The surface this nanobody covers is mostly helical, bordered by a loop and the target's N-terminal stretch, and it mixes hydrophobic side chains with charged and polar ones. The target is a colicin D immunity protein domain-containing protein from Xanthomonas.

Target sequence: MSFPDQITLDESMKLCLLYFERALRSSVMSPEEIYEEFGAHSGVAWELRQELLCGEALIDWDGMAAEQKIAVSRFISILKDMPLSAFSGEGLKDLLDPSWDIFRESANSFMIKDDMEGAG

Starting nanobody: QVQLVESGGGLVQPGGSLRLSCAASGFIFVIFRGGWYRQAPGKQRELVARFNFLGNFYYADSVKGRFTISGDNAKNTVYLQMNSLKPEDTAVYYCNALIVPSVDDLSLSKYWGQGTQVTVSS

Co-folded model of the target and the binder:
């Protein structure tokens, strides 16, 4: 699949930031809302994780402020420590795993404080 | 605004083929994620095939080797080629896309099509 065509590295990084920000905003919704937002399918939790992990590329990008890089690094660490039971292909049930509560608490606290300062 | 229109569904015998089309109207700068979902009566909607702008592809185990997602940038259209169809493939198939319409306004919008019925009947 060849979408998109002819984007620069900087444009790619801005799209990663947008993707990560959207995923972060989605992650603080209720499990039911997240499930519906991603199309109500068995792999919703895995898909959300993949979108959030896009943030890993931002850590080395000069277009992101240092404070924001620290916050992103923390989220990536939390995601990588989550158990396989949070991603078992059970759709909504995966999102009810307690590890997602831990992630949402961290994400919600960050968003209330800064509203993704400098992210756009 | 962008609109997604599915077509290509219909009635087909087991072992047959169909090609679904998902045509996007309006200007599209980039499609972050695009794919096909399906829902049979009484069942949860399931992801059938998708791609994202990072070049990652996914196919459900039940369709691997039989279905292929592809695209035509000139027509803003995503395709699902379905071969060796089985009664179990009977469902309404939906196109979904997460799109950035313009580089000047890097906003993300999620679009769903209205669905196209596929019926595989012996």
């Amino acid at each position: 699949m060849s979408f998109p065509d002819q984007i620069t590295l900087d444009e790619s990084m801005k799209l990663c930031l947008l993707y990560f920000e959207r995923a972060l905003r989605s992650s603080v919704m209720s499990p039911e809302e997240i499930y519906e937002e991603f199309g109500a399918h068995s792999g919703v939790a895995w898909e959300l994780r993949q979108e959030l992990l896009c943030g890993e590329a931002l850590i080395d990008w000069d277009g992101m402020a240092a404070e924001q890089k620290i916050a992103v690094s923390r989220f990536i660490s939390i995601l990588k420590d989550m158990p396989l039971s949070a991603f078992s292909g059970e759709g909504l049930k995966d999102l009810l795993d307690p590890s997602w509560d831990i992630f949402r608490e961290s994400a919600n606290s960050f968003m209330i404080k800064d509203d993704m300062e400098g992210a756009g | 605004q962008v609109q997604l229109v599915e077509s290509g569904g219909g009635l087909v015998q087991p072992g047959g083929s169909l090609r679904l089309s998902c045509a996007a109207s309006g200007f599209i700068f980039v499609i972050f994620r695009g794919g096909w979902y399906r829902q049979a009566p009484g069942k949860q909607r399931e992801l059938v095939a998708r791609f994202n702008f990072l070049g990652n592809f996914y196919y459900a185990d039940s369709v691997k080797g039989r279905f292929t997602i592809s695209g035509d940038n000139a027509k803003n259209t995503v395709y699902l080629q379905m071969n060796s169809l089985k009664p179990e493939d009977t469902a309404v198939y939906y196109c979904n896309a997460l799109i950035v319409p313009s580089v000047d306004d890097l906003s993300l919008s999620k679009y769903w099509g209205q669905g196209t019925q596929v019926t595989v009947s012996s």

Every structure and outcome here is a computed prediction, with no binding measurement behind it. Each mutant is built on and compared with the reference, the best design so far. The first reference is the starting nanobody, which cannot be placed reliably on the target.

If we introduce V30L in CDR1, should we expect the binder to improve? No, expect a decline. Leucine lengthens a hydrophobic side chain, but neither version has a dependable pose, so contacts cannot explain the loss.

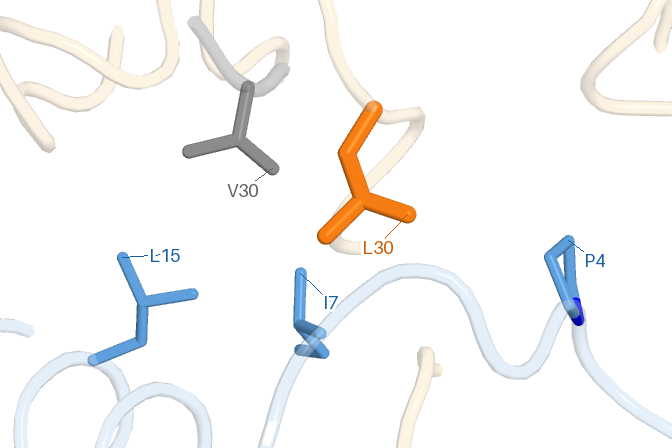
V30L is shown with target Pro4, Ile7 and Leu15, with the old side chain in gray, the new one in orange and target residues in blue. Each close-up shows one of several predicted models, with close polar atoms joined by dashes; the discussion ignores those that don't recur across predictions.

Do F51L and F53L together raise binding? They don't; they are predicted to lower it. Two CDR2 aromatic rings give way to smaller aliphatic groups. The placement remains uncertain, and neither mutation can be blamed alone.

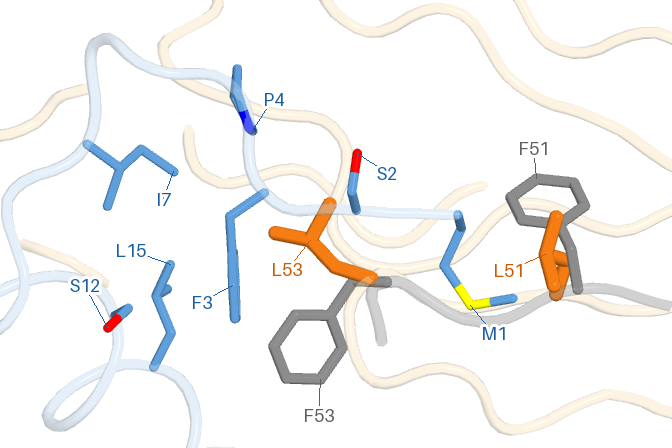
F51L and F53L with target residues including Met1, Pro4, Ile7 and Leu15.

In which direction does N52H shift affinity? Downward, by prediction. A small CDR2 amide becomes a bulkier ring, with no trustworthy interface to show why that hurts.

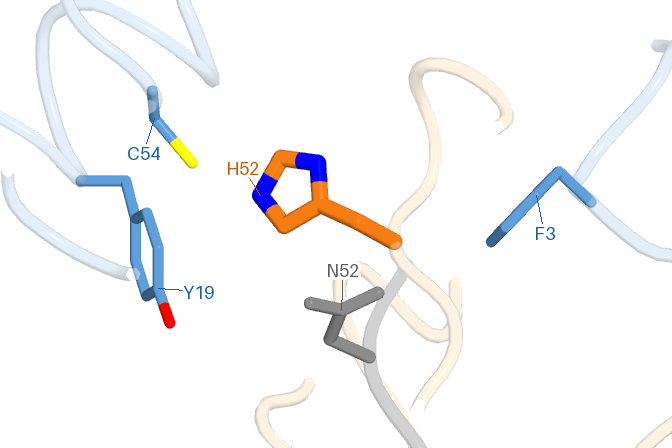
N52H with target Phe3, Tyr19 and Cys54.

Does F32L with F53N make a better, worse or equivalent binder? A worse one, as modelled. CDR1 and CDR2 each lose an aromatic ring, and the binding mode stays unresolved.

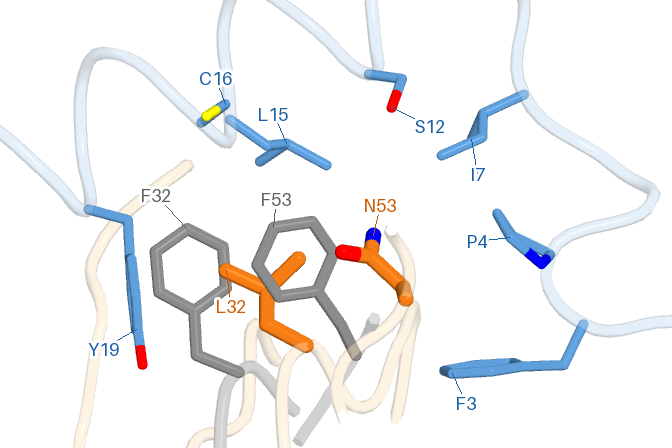
F32L and F53N with target residues including Pro4, Ile7, Leu15 and Tyr19.

How does L108I affect recognition of the target? Predicted recognition looks essentially the same. This CDR3 swap keeps size and hydrophobicity while moving a branch point. No clear pose emerges, and the mutation is not kept.

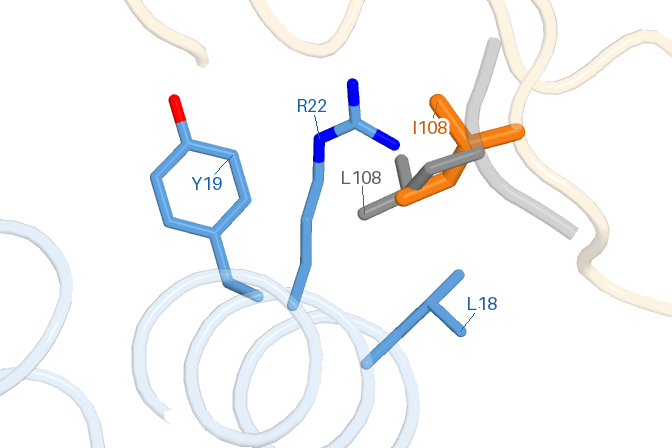
L108I with target Leu18, Tyr19 and Arg22.

Should we expect F32R to improve the binder? No, expect a decline. A flexible, positively charged side chain replaces a CDR1 ring, again without reliable contacts to interpret. The starting nanobody remains the reference.

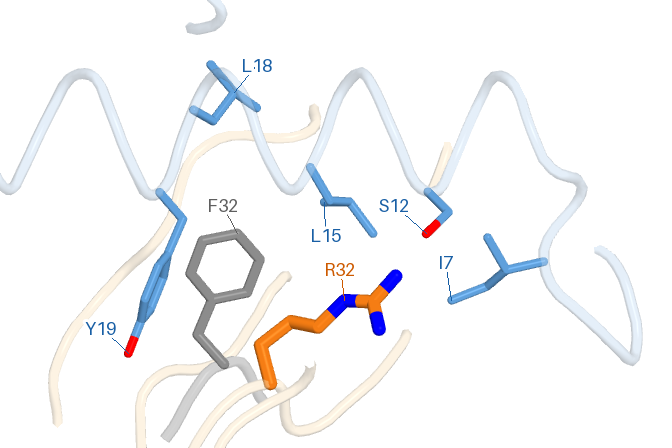
F32R with target residues including Leu15, Leu18 and Tyr19.

Does F29W raise binding? It does, by a large predicted margin. The nanobody now takes a well-defined pose, with Trp29 in CDR1 resting against target Ile7, Glu11 and Leu15. The broader indole ring plausibly covers this largely hydrophobic patch better than phenylalanine can. This mutant becomes the reference.

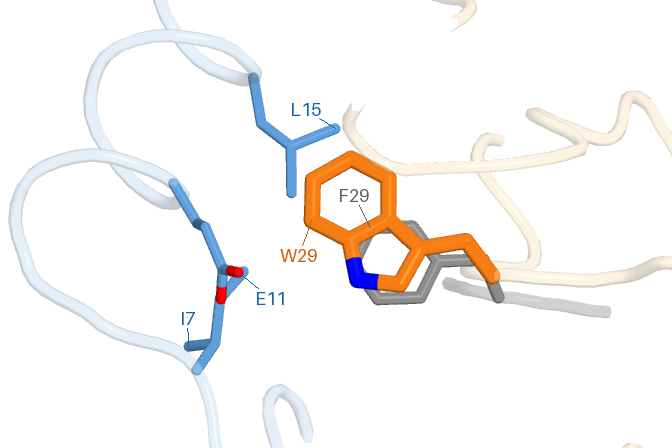
F29W with target Ile7, Glu11 and Leu15.

Which way do N52G and Y58L together move affinity? Sharply downward, by prediction. In the reference's CDR2, Asn52 touches target Tyr19, while Tyr58 lies against target His41 and Glu47. The mutant has no settled placement. Lost contact surface or a looser backbone could be responsible, but the two mutations cannot be separated.

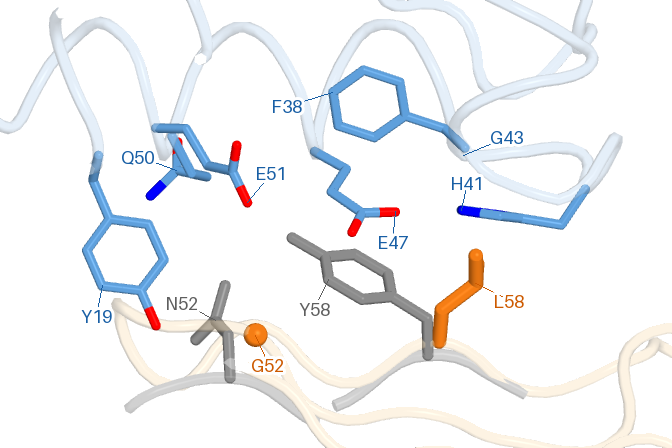
N52G and Y58L, overlaid on the reference pose, with target residues including Tyr19, His41 and Glu47.

Is a binder carrying R33Y and V103L better, worse or equivalent? Far worse, as modelled. Arg33 in CDR1 forms a salt bridge with target Glu51, despite the nearby positive charge of target Arg22, and Val103 in CDR3 touches target Glu11. The mutant loses its defined pose. Tyrosine cannot supply the salt bridge, a plausible cause, although R33Y is not tested alone.

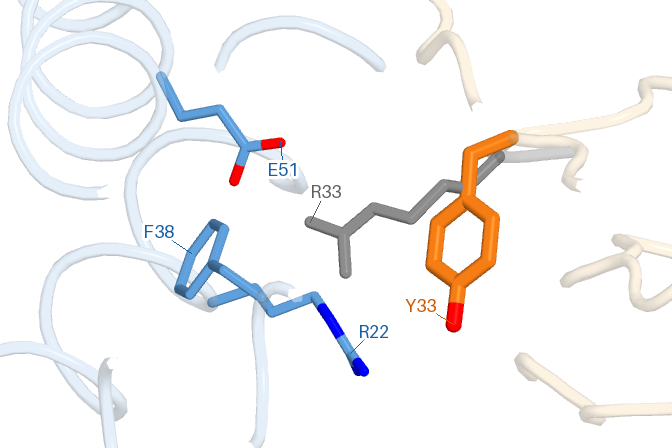
R33Y, overlaid on the reference pose, with target Arg22, Phe38 and Glu51.

What do I28V and F53N do to recognition? Predicted recognition suffers badly. Ile28 in CDR1 has no lasting contact with the target. Binder Phe53 nestles among target Pro4, Ile7, Leu15 and Tyr19, and its backbone hydrogen-bonds to that tyrosine. The mutant cannot be placed reliably. A polar amide may suit this hydrophobic patch poorly, though I28V could also contribute.

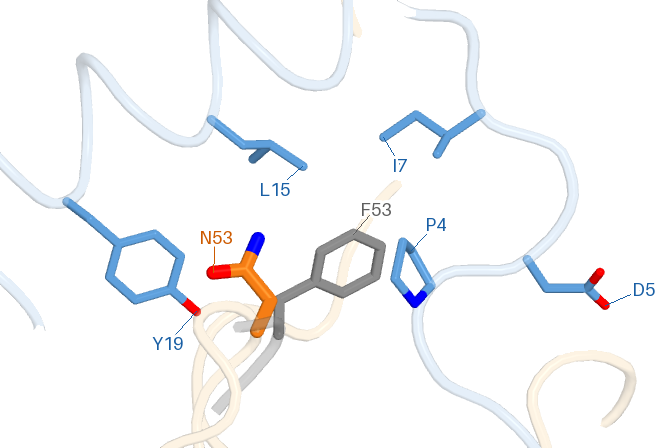
F53N, overlaid on the reference pose, with target Pro4, Asp5, Ile7, Leu15 and Tyr19.

If we introduce F53G and V103I, should we expect improvement? Yes, improvement is expected. Binder Gly53 gives up the ring's packing but keeps the backbone hydrogen bond to target Tyr19 and adds one to target Ser2. The longer Ile103 reaches target Lys14 as well as Glu11. Elsewhere, binder Phe57 meets target Met1, while binder Trp29 and Leu47 lose touch with target Glu11 and Gly39, respectively.

Glycine may let the target's N-terminus settle closer to CDR2, but the gain could come from either mutation. Both join F29W in the reference.

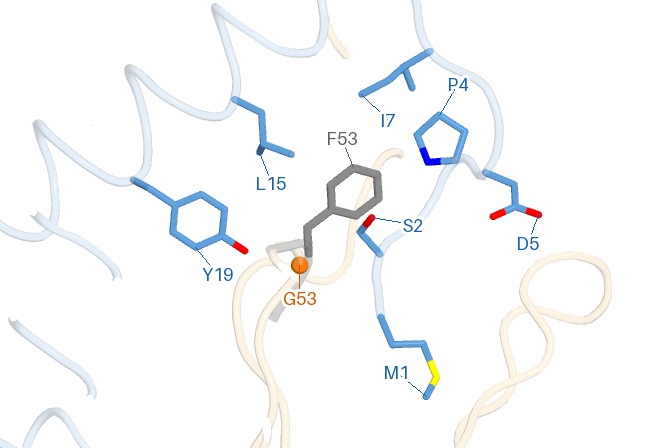
F53G with target residues including Met1, Ser2, Pro4 and Tyr19.

Does F32L on its own raise binding? It doesn't; predicted binding falls steeply. Binder Phe32 lies against target Leu18, Tyr19 and Arg22. Leucine retains only the packing and backbone hydrogen bond with Tyr19, suggesting that the ring's reach is needed to span this stretch of helix.

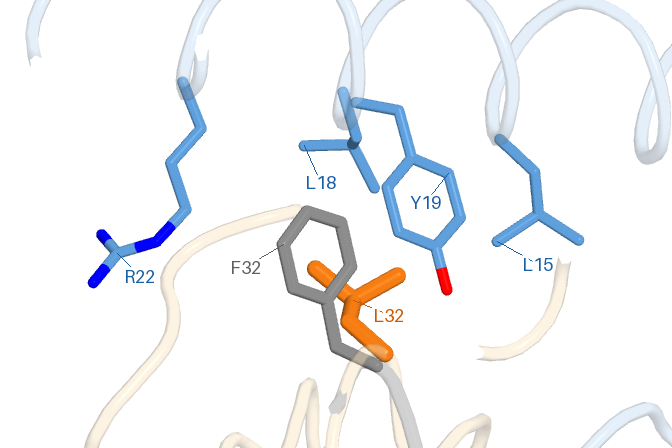
F32L with target Leu15, Leu18, Tyr19 and Arg22.

In which direction does R50L shift affinity? Far downward, by prediction. Arg50 in CDR2 packs against target Phe38 and Glu47, hydrogen-bonding to the backbone of the first and forming a salt bridge with the second. Leucine makes no stable contact, probably because it lacks the length, charge and hydrogen-bond donors.

The pose also moves. Binder Phe32 loses target Leu18, Arg22 and its hydrogen bond to Tyr19. New contacts from CDR1 to target Ile7, Leu15 and Tyr19 evidently do not compensate.

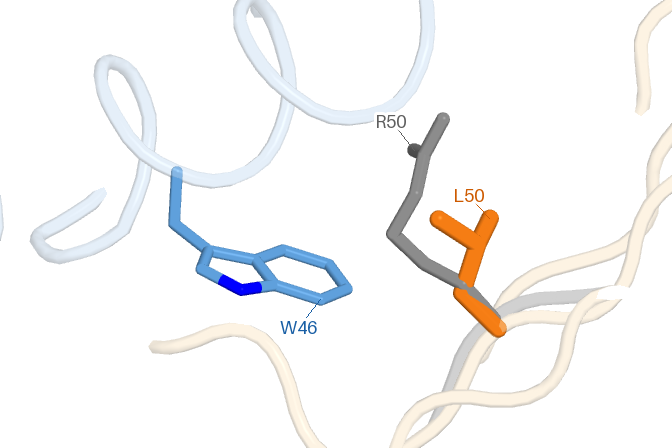
R50L with target Trp46, the reference binder overlaid on the mutant's pose.

Does N56F make a better, worse or equivalent binder? A better one, as modelled. Asn56 in CDR2 only grazes target Gln50, whereas phenylalanine sits against target His41, Trp46 and Glu47. Its ring appears to fill an underused, partly aromatic surface. Target Gln50 also gains hydrogen bonds with binder Asn52 and the backbone of binder Leu54, which now packs against it too. Binder Tyr58 loses contact with target Glu47. N56F is carried into the reference.

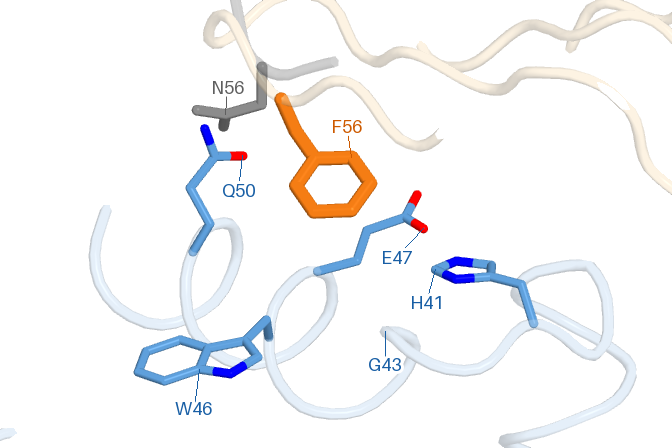
N56F with target His41, Gly43, Trp46, Glu47 and Gln50.

How do F32L and I99V together affect recognition? It is predicted to suffer. Binder Leu32 again holds target Tyr19 but misses Leu18 and Arg22. Position 99 in CDR3 makes no persistent target contact with either side chain, so the visible loss lies at position 32, though this pair alone cannot establish the cause.

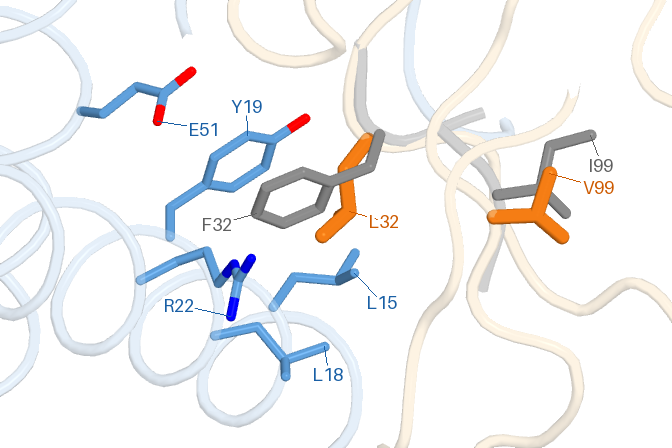
F32L and I99V with target Leu15, Leu18, Tyr19, Arg22 and Glu51.

Should we expect F32L alone to improve the present reference? No, expect a decline. The same contacts with target Leu18 and Arg22 disappear, and binder Val100 also parts from Leu18. Replacing the ring is thus enough to lower predicted binding without I99V.

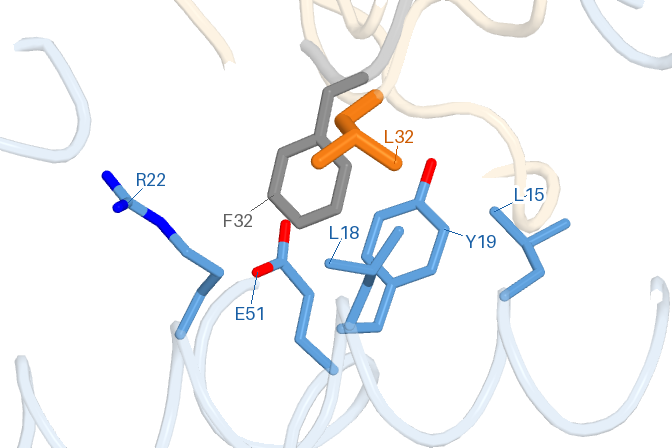
F32L with target Leu15, Leu18, Tyr19, Arg22 and Glu51.

Does N52K raise binding? It doesn't; predicted binding drops greatly. Binder Asn52 hydrogen-bonds to target Gln50, and with lysine there the nanobody has no dependable pose. Together with the decline for histidine, this suggests that a compact amide fits better than a larger side chain, even a positive one near the target's glutamates.

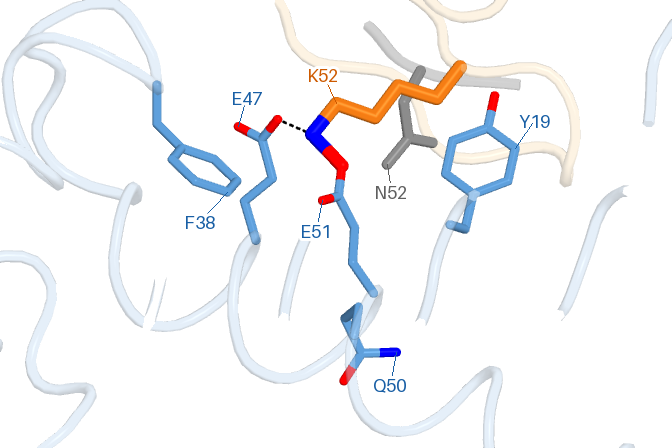
N52K with target Tyr19, Phe38, Glu47, Gln50 and Glu51.

The best design overall carries F29W, F53G, N56F and V103I. It is predicted to bind far better than the starting nanobody, through a confidently modelled interface.

Final sequence: QVQLVESGGGLVQPGGSLRLSCAASGFIWVIFRGGWYRQAPGKQRELVARFNGLGFFYYADSVKGRFTISGDNAKNTVYLQMNSLKPEDTAVYYCNALIVPSIDDLSLSKYWGQGTQVTVSS

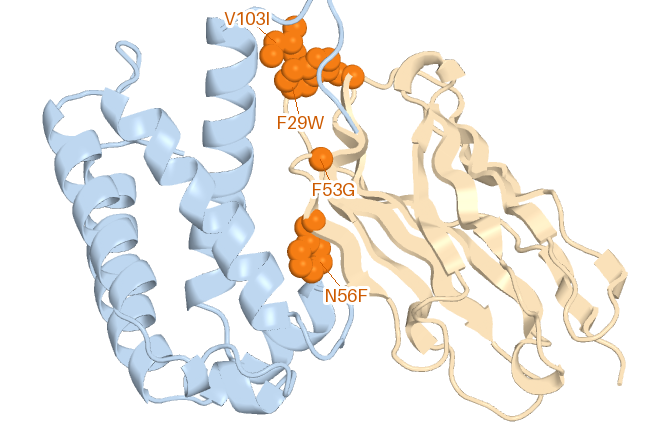
The whole final complex, with the target in pale blue, the binder in pale orange and the side chains that differ from the start as orange spheres.

Against this target, the predictions favor aromatic side chains on the hydrophobic patches: tryptophan at binder position 29 against target Leu15, phenylalanine at 32 across target Leu18, Tyr19 and Arg22, and phenylalanine at 56 beside target His41 and Trp46. They favor arginines facing the acidic residues, with binder Arg50 paired to target Glu47 and binder Arg33 to target Glu37 and Glu51. A small amide at binder position 52 suits target Gln50. Glycine at 53 and isoleucine at 103 are supported only as a pair, and the case for keeping binder Arg33 and Tyr58 likewise rests on double mutants.

The predictions disfavor leucine or arginine at binder position 32, leucine at 50, and histidine or lysine at 52. Asparagine at 53 also looks best avoided, although it is only tried alongside other mutations.